Student: The target is the bacterial Rho-binding antiterminator: MNATYQSYRPINCEFHDLLEDLATARRLTRVAYLDDAGTMRRGDGVITDVYARQGEEFLSMDSGETIRLDRLVEVHGQTLASFGNADGCAL

The starting nanobody, numbered sequentially along its chain, is: QLQLVESGGGLVQAGGSLRLSCTASGSALVMGWFRQGPGKEREFVASIIIYNGLTYYVDSVKGRFTISRDNAKNTLYLQMNSLKSEDTAVYYCAAWTMDSNGGSYHWGKGTRVTVSS

Folding the sequences together gives this model.
Amino acid sequence: MNATYQSYRPINCEFHDLLEDLATARRLTRVAYLDDAGTMRRGDGVITDVYARQGEEFLSMDSGETIRLDRLVEVHGQTLASFGNADGCAL
Amino acid sequence: QLQLVESGGGLVQAGGSLRLSCTASGSALVMGWFRQGPGKEREFVASIIIYNGLTYYVDSVKGRFTISRDNAKNTLYLQMNSLKSEDTAVYYCAAWTMDSNGGSYHWGKGTRVTVSS
């Protein structure tokens, strides 16, 4: 078994809302993320779903790619770093 | 322009330890280590996403190598324990940044690690 995984770290709530808004609008979106092999990847496409599974959150691209949200680095010109961590989420 | 300076390489016996350092002149979104062994292509070793601290390792070093960062010193580390002869390589510090044309890695000049058996 060579699966490399880390405990999921929830993303900032406002960034999560951005992902859902992009998906709902079916907006062509550039993403940059760390892939399963530990290297940076870039993709251009439409986010088709944003979902949770077993305590982790994911998005799917129209390319068929599935990305765990804490591996995202930049989406639609916005870095996850600029939004901060999830600790500041208001409910 | 982002500059990356590695240090800490050297000759070490199998089973030994080394700590590599990489000082960065600016910010990056992801930092990591790659290595290139004799006659081989450059391969991924370890990475860290700066904002959330998430780390990744190639399977062959998992449990032996630890990537970490000192934000105050803007310095990336690779602690290498239980070294094996197959770890012999030039180790490169890498940083991923985004620009108007997409992102790319920026590379240091490398530091040589030789593991003798």

Tutor: All structures and binding effects here are computed predictions rather than measurements.

Student: How does the binder mutant Y51E+G53Y compare with the start?

Tutor: It probably underperforms by a wide margin. Originally, Y51 rests against target L80 and A81, while G53 grazes target R9. The mutant cannot be placed reliably. A charge facing a nonpolar patch, or a ring crowding glycine's space, could be responsible.

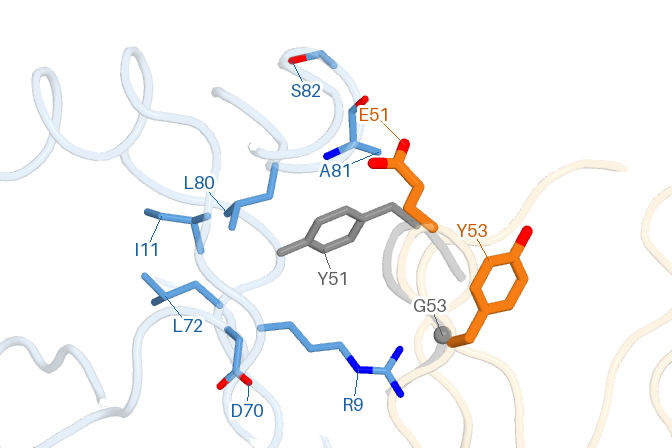
Y51E+G53Y overlaid on the starting pose, with old side chains gray, new ones orange, and target residues, including R9, L80 and A81, blue. Each close-up shows one of several predicted models, with close polar atoms joined by dashes; the text counts only contacts that most of the models share.

Student: What does I49M do to binding?

Tutor: Predicted binding weakens. Methionine keeps isoleucine's contacts with target L34 and R71 and even reaches V73, so lost contacts don't explain it. Perhaps the stiffer, branched isoleucine fits better.

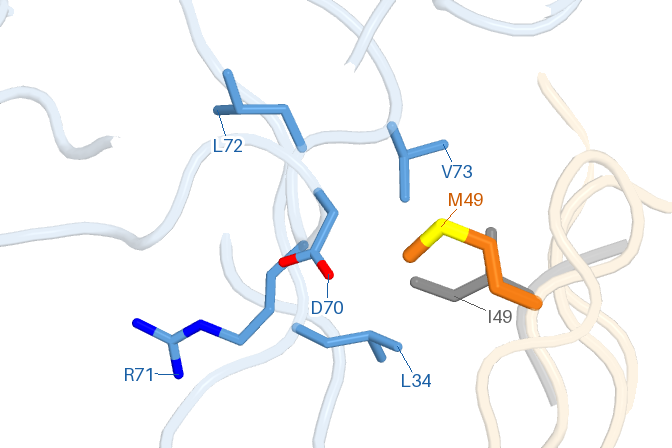
I49M beside target L34, R71 and V73.

Student: What should I expect from S47N+I49D?

Tutor: Binding is likely much impaired, and no dependable pose emerges. S47 only skims target L34 and G38, but I49 packs against L34 and R71. Burying aspartate there may be costly, though either change could contribute.

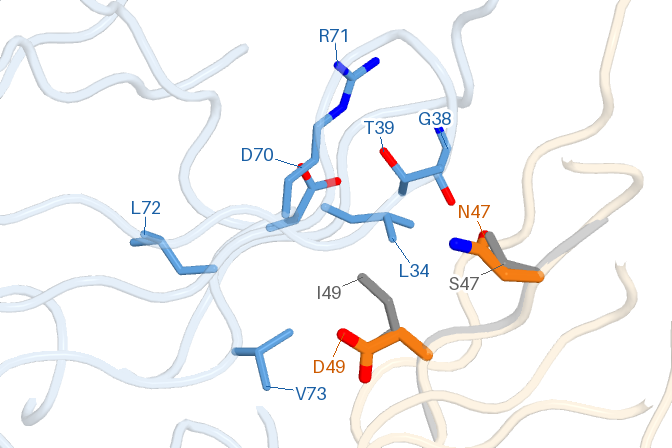
S47N+I49D overlaid on the starting pose, near target L34, G38 and R71.

Student: How does I49P+W96F measure up?

Tutor: It probably falls far short, and its placement is uncertain. Proline may distort the backbone where I49 meets target L34 and R71, while phenylalanine offers target M40 less surface than tryptophan.

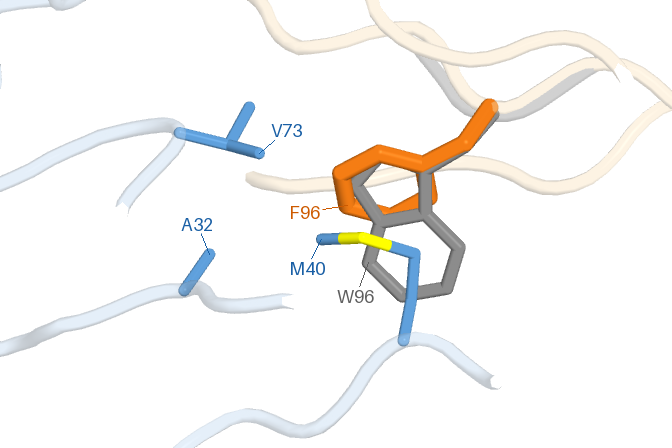
W96F overlaid on the starting pose, near target A32, M40 and V73.

Student: What follows from N52T?

Tutor: Modelled binding becomes much weaker. N52 hydrogen-bonds through its backbone to target R9 and through its side chain to target D70's backbone. Threonine loses both and touches target L80, which binder Y51 leaves. New contacts with target T4 and Y5 don't compensate, suggesting asparagine helps position this loop.

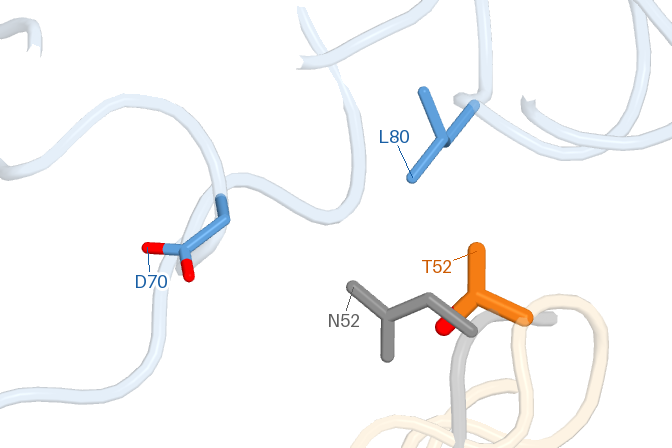
N52T with target D70 and L80.

Student: What is the outlook for L29N+M98I+N101S?

Tutor: Likely a severe impairment. L29 lies against target V73 and T79, whereas asparagine keeps only V73. I98 retains target E74 and adds V73, and position 101 has no lasting contact either way. Losing leucine's nonpolar surface is a plausible cause, but it isn't isolated.

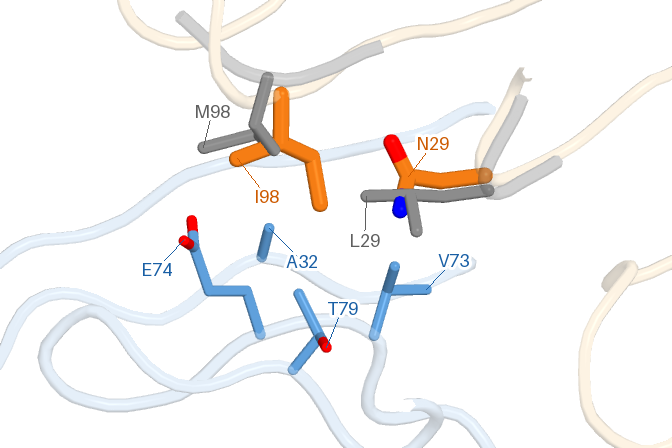
L29N and M98I near target V73, E74 and T79.

Student: How does V30A+I49L fare?

Tutor: It probably does far worse. Alanine gives up valine's contact with target M40 and merely brushes L34. L49 still meets target L34 and R71, though its different branching might also hurt.

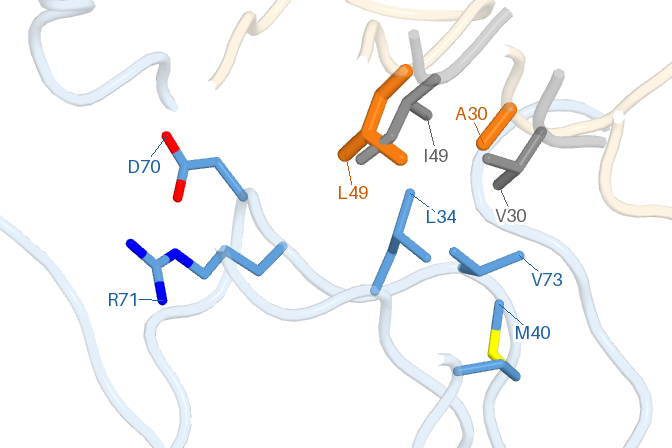
V30A+I49L beside target L34, M40 and R71.

Student: What effect does I49N+T55L+S100D have?

Tutor: Computed binding weakens. N49 only grazes the target, losing isoleucine's packing on L34 and R71. L55 keeps the backbone hydrogen bond to target Q6 but trades the side-chain one for packing. Position 100 stays unengaged, and binder Y56 leaves target R71 for A3. Looser packing around R71 may contribute.

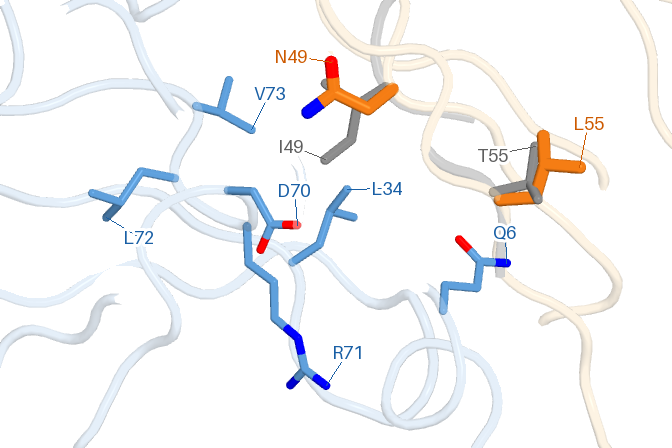
I49N and T55L with target Q6, L34 and R71.

Student: What is expected of V30W+Y56F+M98I?

Tutor: Binding likely improves, so this mutant replaces the start as the incumbent. W30 keeps valine's contact with target M40, adds L34 and hydrogen-bonds to G38's backbone. F56 retains target G38 and exchanges R71 for A3, while I98 stays on target E74. Tryptophan's broad ring and NH donor seem well suited, but the changes share the credit.

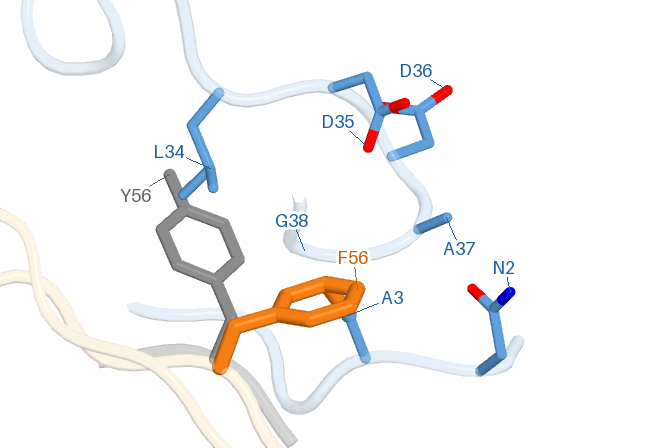
Y56F near target A3, L34 and G38.

Student: How does W96Y+G103D compare with that incumbent?

Tutor: It probably underperforms. Y96 keeps target A32 and M40, adding V73 and a hydrogen bond to E74. However, D103 loses glycine's backbone hydrogen bond to target R42. Binder S104 picks up R42, but binder F34 and F44 leave target T39, and T55 loses a bond to target Q6. The losses apparently outweigh the gains.

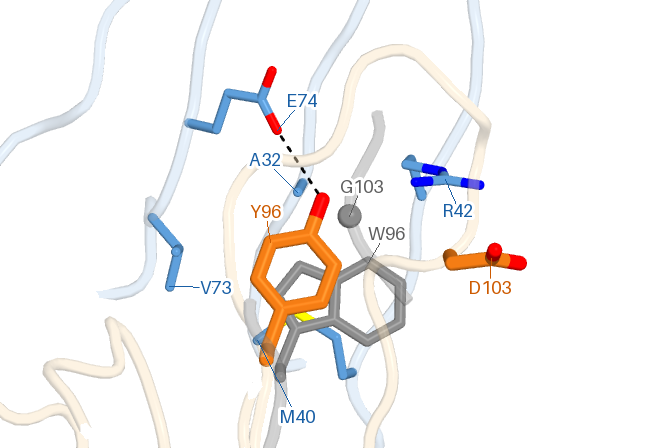
W96Y+G103D with target M40, R42 and E74.

Student: What does F56Y+I98V do?

Tutor: Predicted binding is about unchanged, so the incumbent stays. Y56 keeps target G38 and touches Y5 instead of A3, while valine meets target E74 as isoleucine does. Both positions seem to tolerate similar side chains.

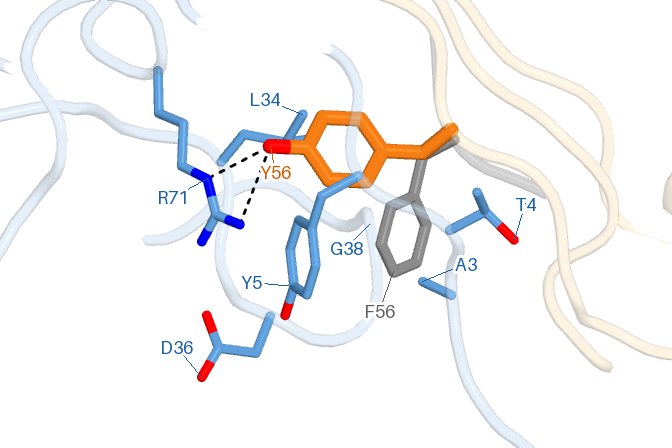
F56Y beside target A3, Y5 and G38.

Student: What is the forecast for S104G?

Tutor: Likely an improvement, and the change carries forward. Serine and glycine both just brush target R42, so the contacts offer no explanation. Glycine may let the loop adopt a more favorable shape.

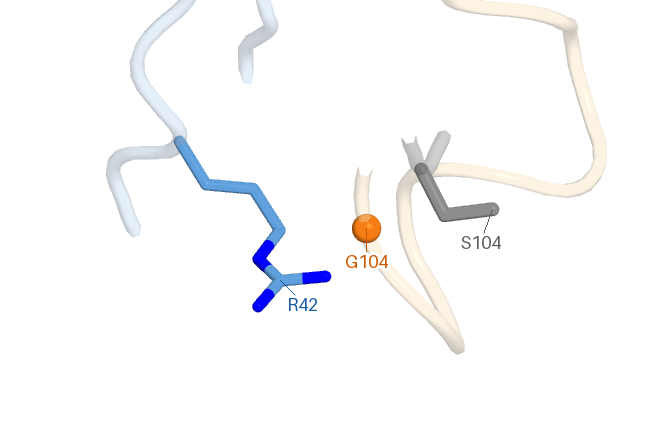
S104G next to target R42.

Student: How does W96M+I98Y+S100E compare?

Tutor: It probably trails the incumbent badly. M96 keeps target M40 and R42 but loses A32, and E100 loses serine's backbone hydrogen bond to R42. Y98 engages target E74 more fully, yet binder F44 and S47 lose contacts with target T39 and G38, suggesting a wider disturbance.

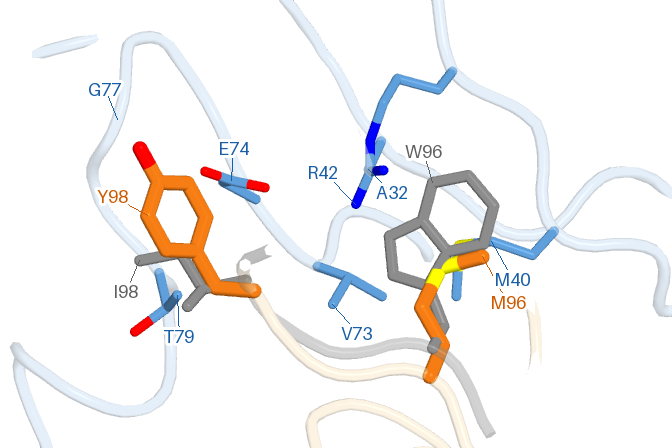
W96M and I98Y near target A32, M40, R42 and E74.

Student: What happens with T55Y+I98E?

Tutor: Predicted binding strengthens, making this the incumbent. Y55 preserves the backbone hydrogen bond to target Q6 and adds packing against it. E98 settles against target T79, which isoleucine only skims, and binder L54 gains target R71. Together these may offset placing E98 near the likewise negative target E74.

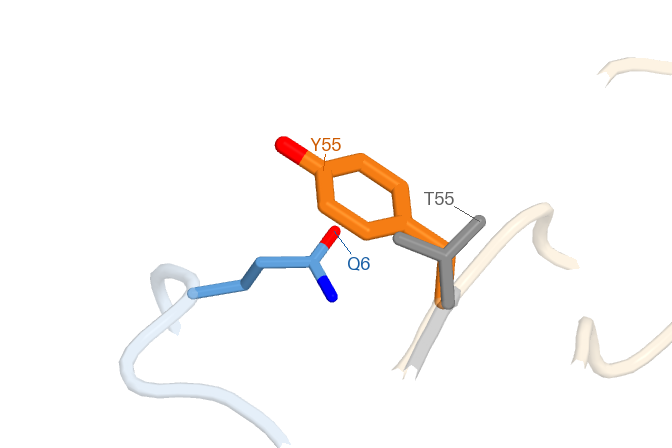
T55Y beside target Q6.

Student: What should I expect from S47M+Y51T?

Tutor: Binding is likely greatly impaired, with no trustworthy pose. Methionine cannot reproduce serine's hydrogen bond to target G38's backbone, and threonine may be too short to cover target L80 and A81 as tyrosine does.

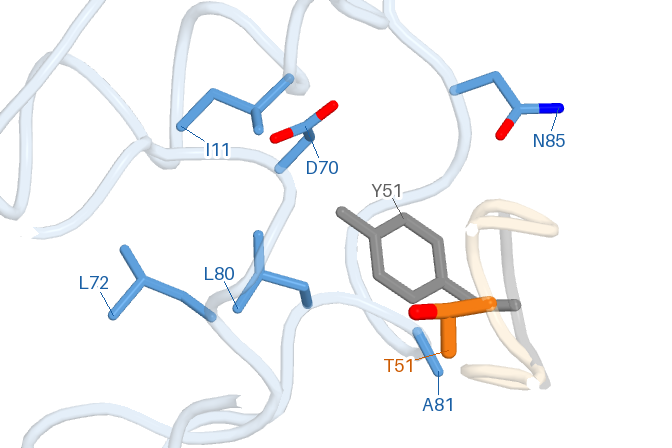
Y51T overlaid on the incumbent's pose, near target L80 and A81.

Student: How does G53Q+D99N+G103D fare?

Tutor: It probably performs far below the incumbent. Q53 loses glycine's backbone hydrogen bond to target R9. Neutral N99 gives up aspartate's salt bridge with target R42 and its backbone bond to target E74. D103 no longer grazes R42, and contacts with target G38 and T39 are lost elsewhere. No single change can be blamed.

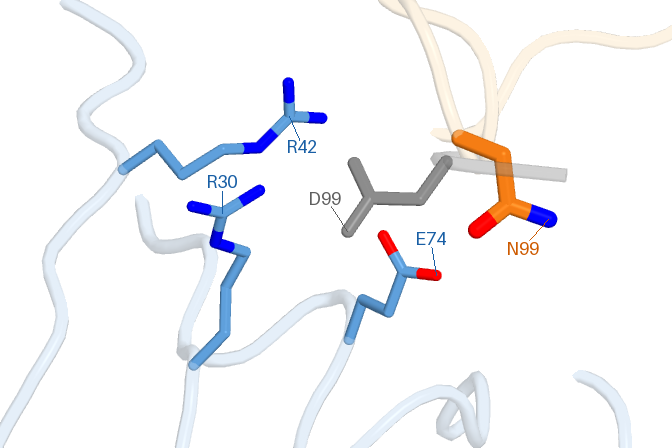
D99N with target R30, R42 and E74.

Student: What is the consequence of E98L+Y105V?

Tutor: Modelled binding weakens. L98 removes the like-charge pairing with target E74 but scarcely reaches T79. Y105 lies against target M40 and hydrogen-bonds to its backbone; valine, short and lacking a hydroxyl, does neither.

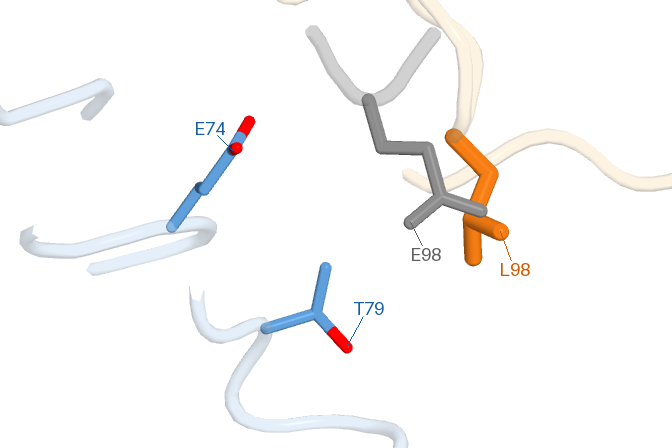
E98L near target E74 and T79.

Student: What is the outlook for L29F+G103N?

Tutor: Likely a large impairment. F29 keeps target V73 and T79 but loses E74, while binder I49 leaves V73 and binder E98 leaves T79. N103, like glycine, only brushes target R42. The ring may displace its neighbors, or the loop may need glycine's flexibility.

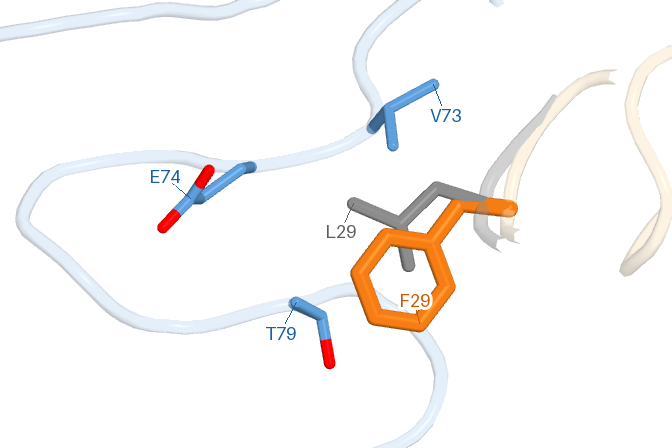
L29F beside target V73, E74 and T79.

Student: Which design is best overall?

Tutor: The one carrying V30W+T55Y+Y56F+M98E+S104G, predicted to bind far better than the start, with a confidently modelled interface: QLQLVESGGGLVQAGGSLRLSCTASGSALWMGWFRQGPGKEREFVASIIIYNGLYFYVDSVKGRFTISRDNAKNTLYLQMNSLKSEDTAVYYCAAWTEDSNGGGYHWGKGTRVTVSS

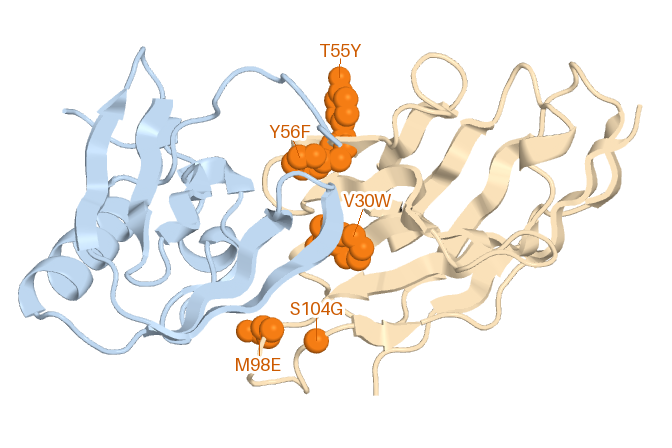
The whole final complex, with the target pale blue, the binder pale orange and side chains differing from the start as orange spheres.

Student: So what does this target want from a binder?

Tutor: The predictions favor closely fitted nonpolar side chains: isoleucine at 49 against target L34, R71 and V73, and leucine at 29 against target V73 and T79. Aromatics surround them, with binder W30, W96 and Y105 on target M40, Y51 on target L80 and A81, and Y55 on target Q6.

They also favor polar anchors: N52 bonding to target R9 and D70, S47 to target G38, and an acidic D99 pairing with target R42. Glycine is preferred at 104, and possibly at 53 and 103. Position 56 appears to accept phenylalanine or tyrosine, and 98 tolerates varied chemistry.

Only the preferences at 49, 52 and 104 rest on single changes; the others are inferred from combinations. With that caution, the predictions argue against replacing I49 or N52, putting polar groups on the nonpolar patches, shrinking the aromatics at 51, 96 and 105, or enlarging those loop glycines.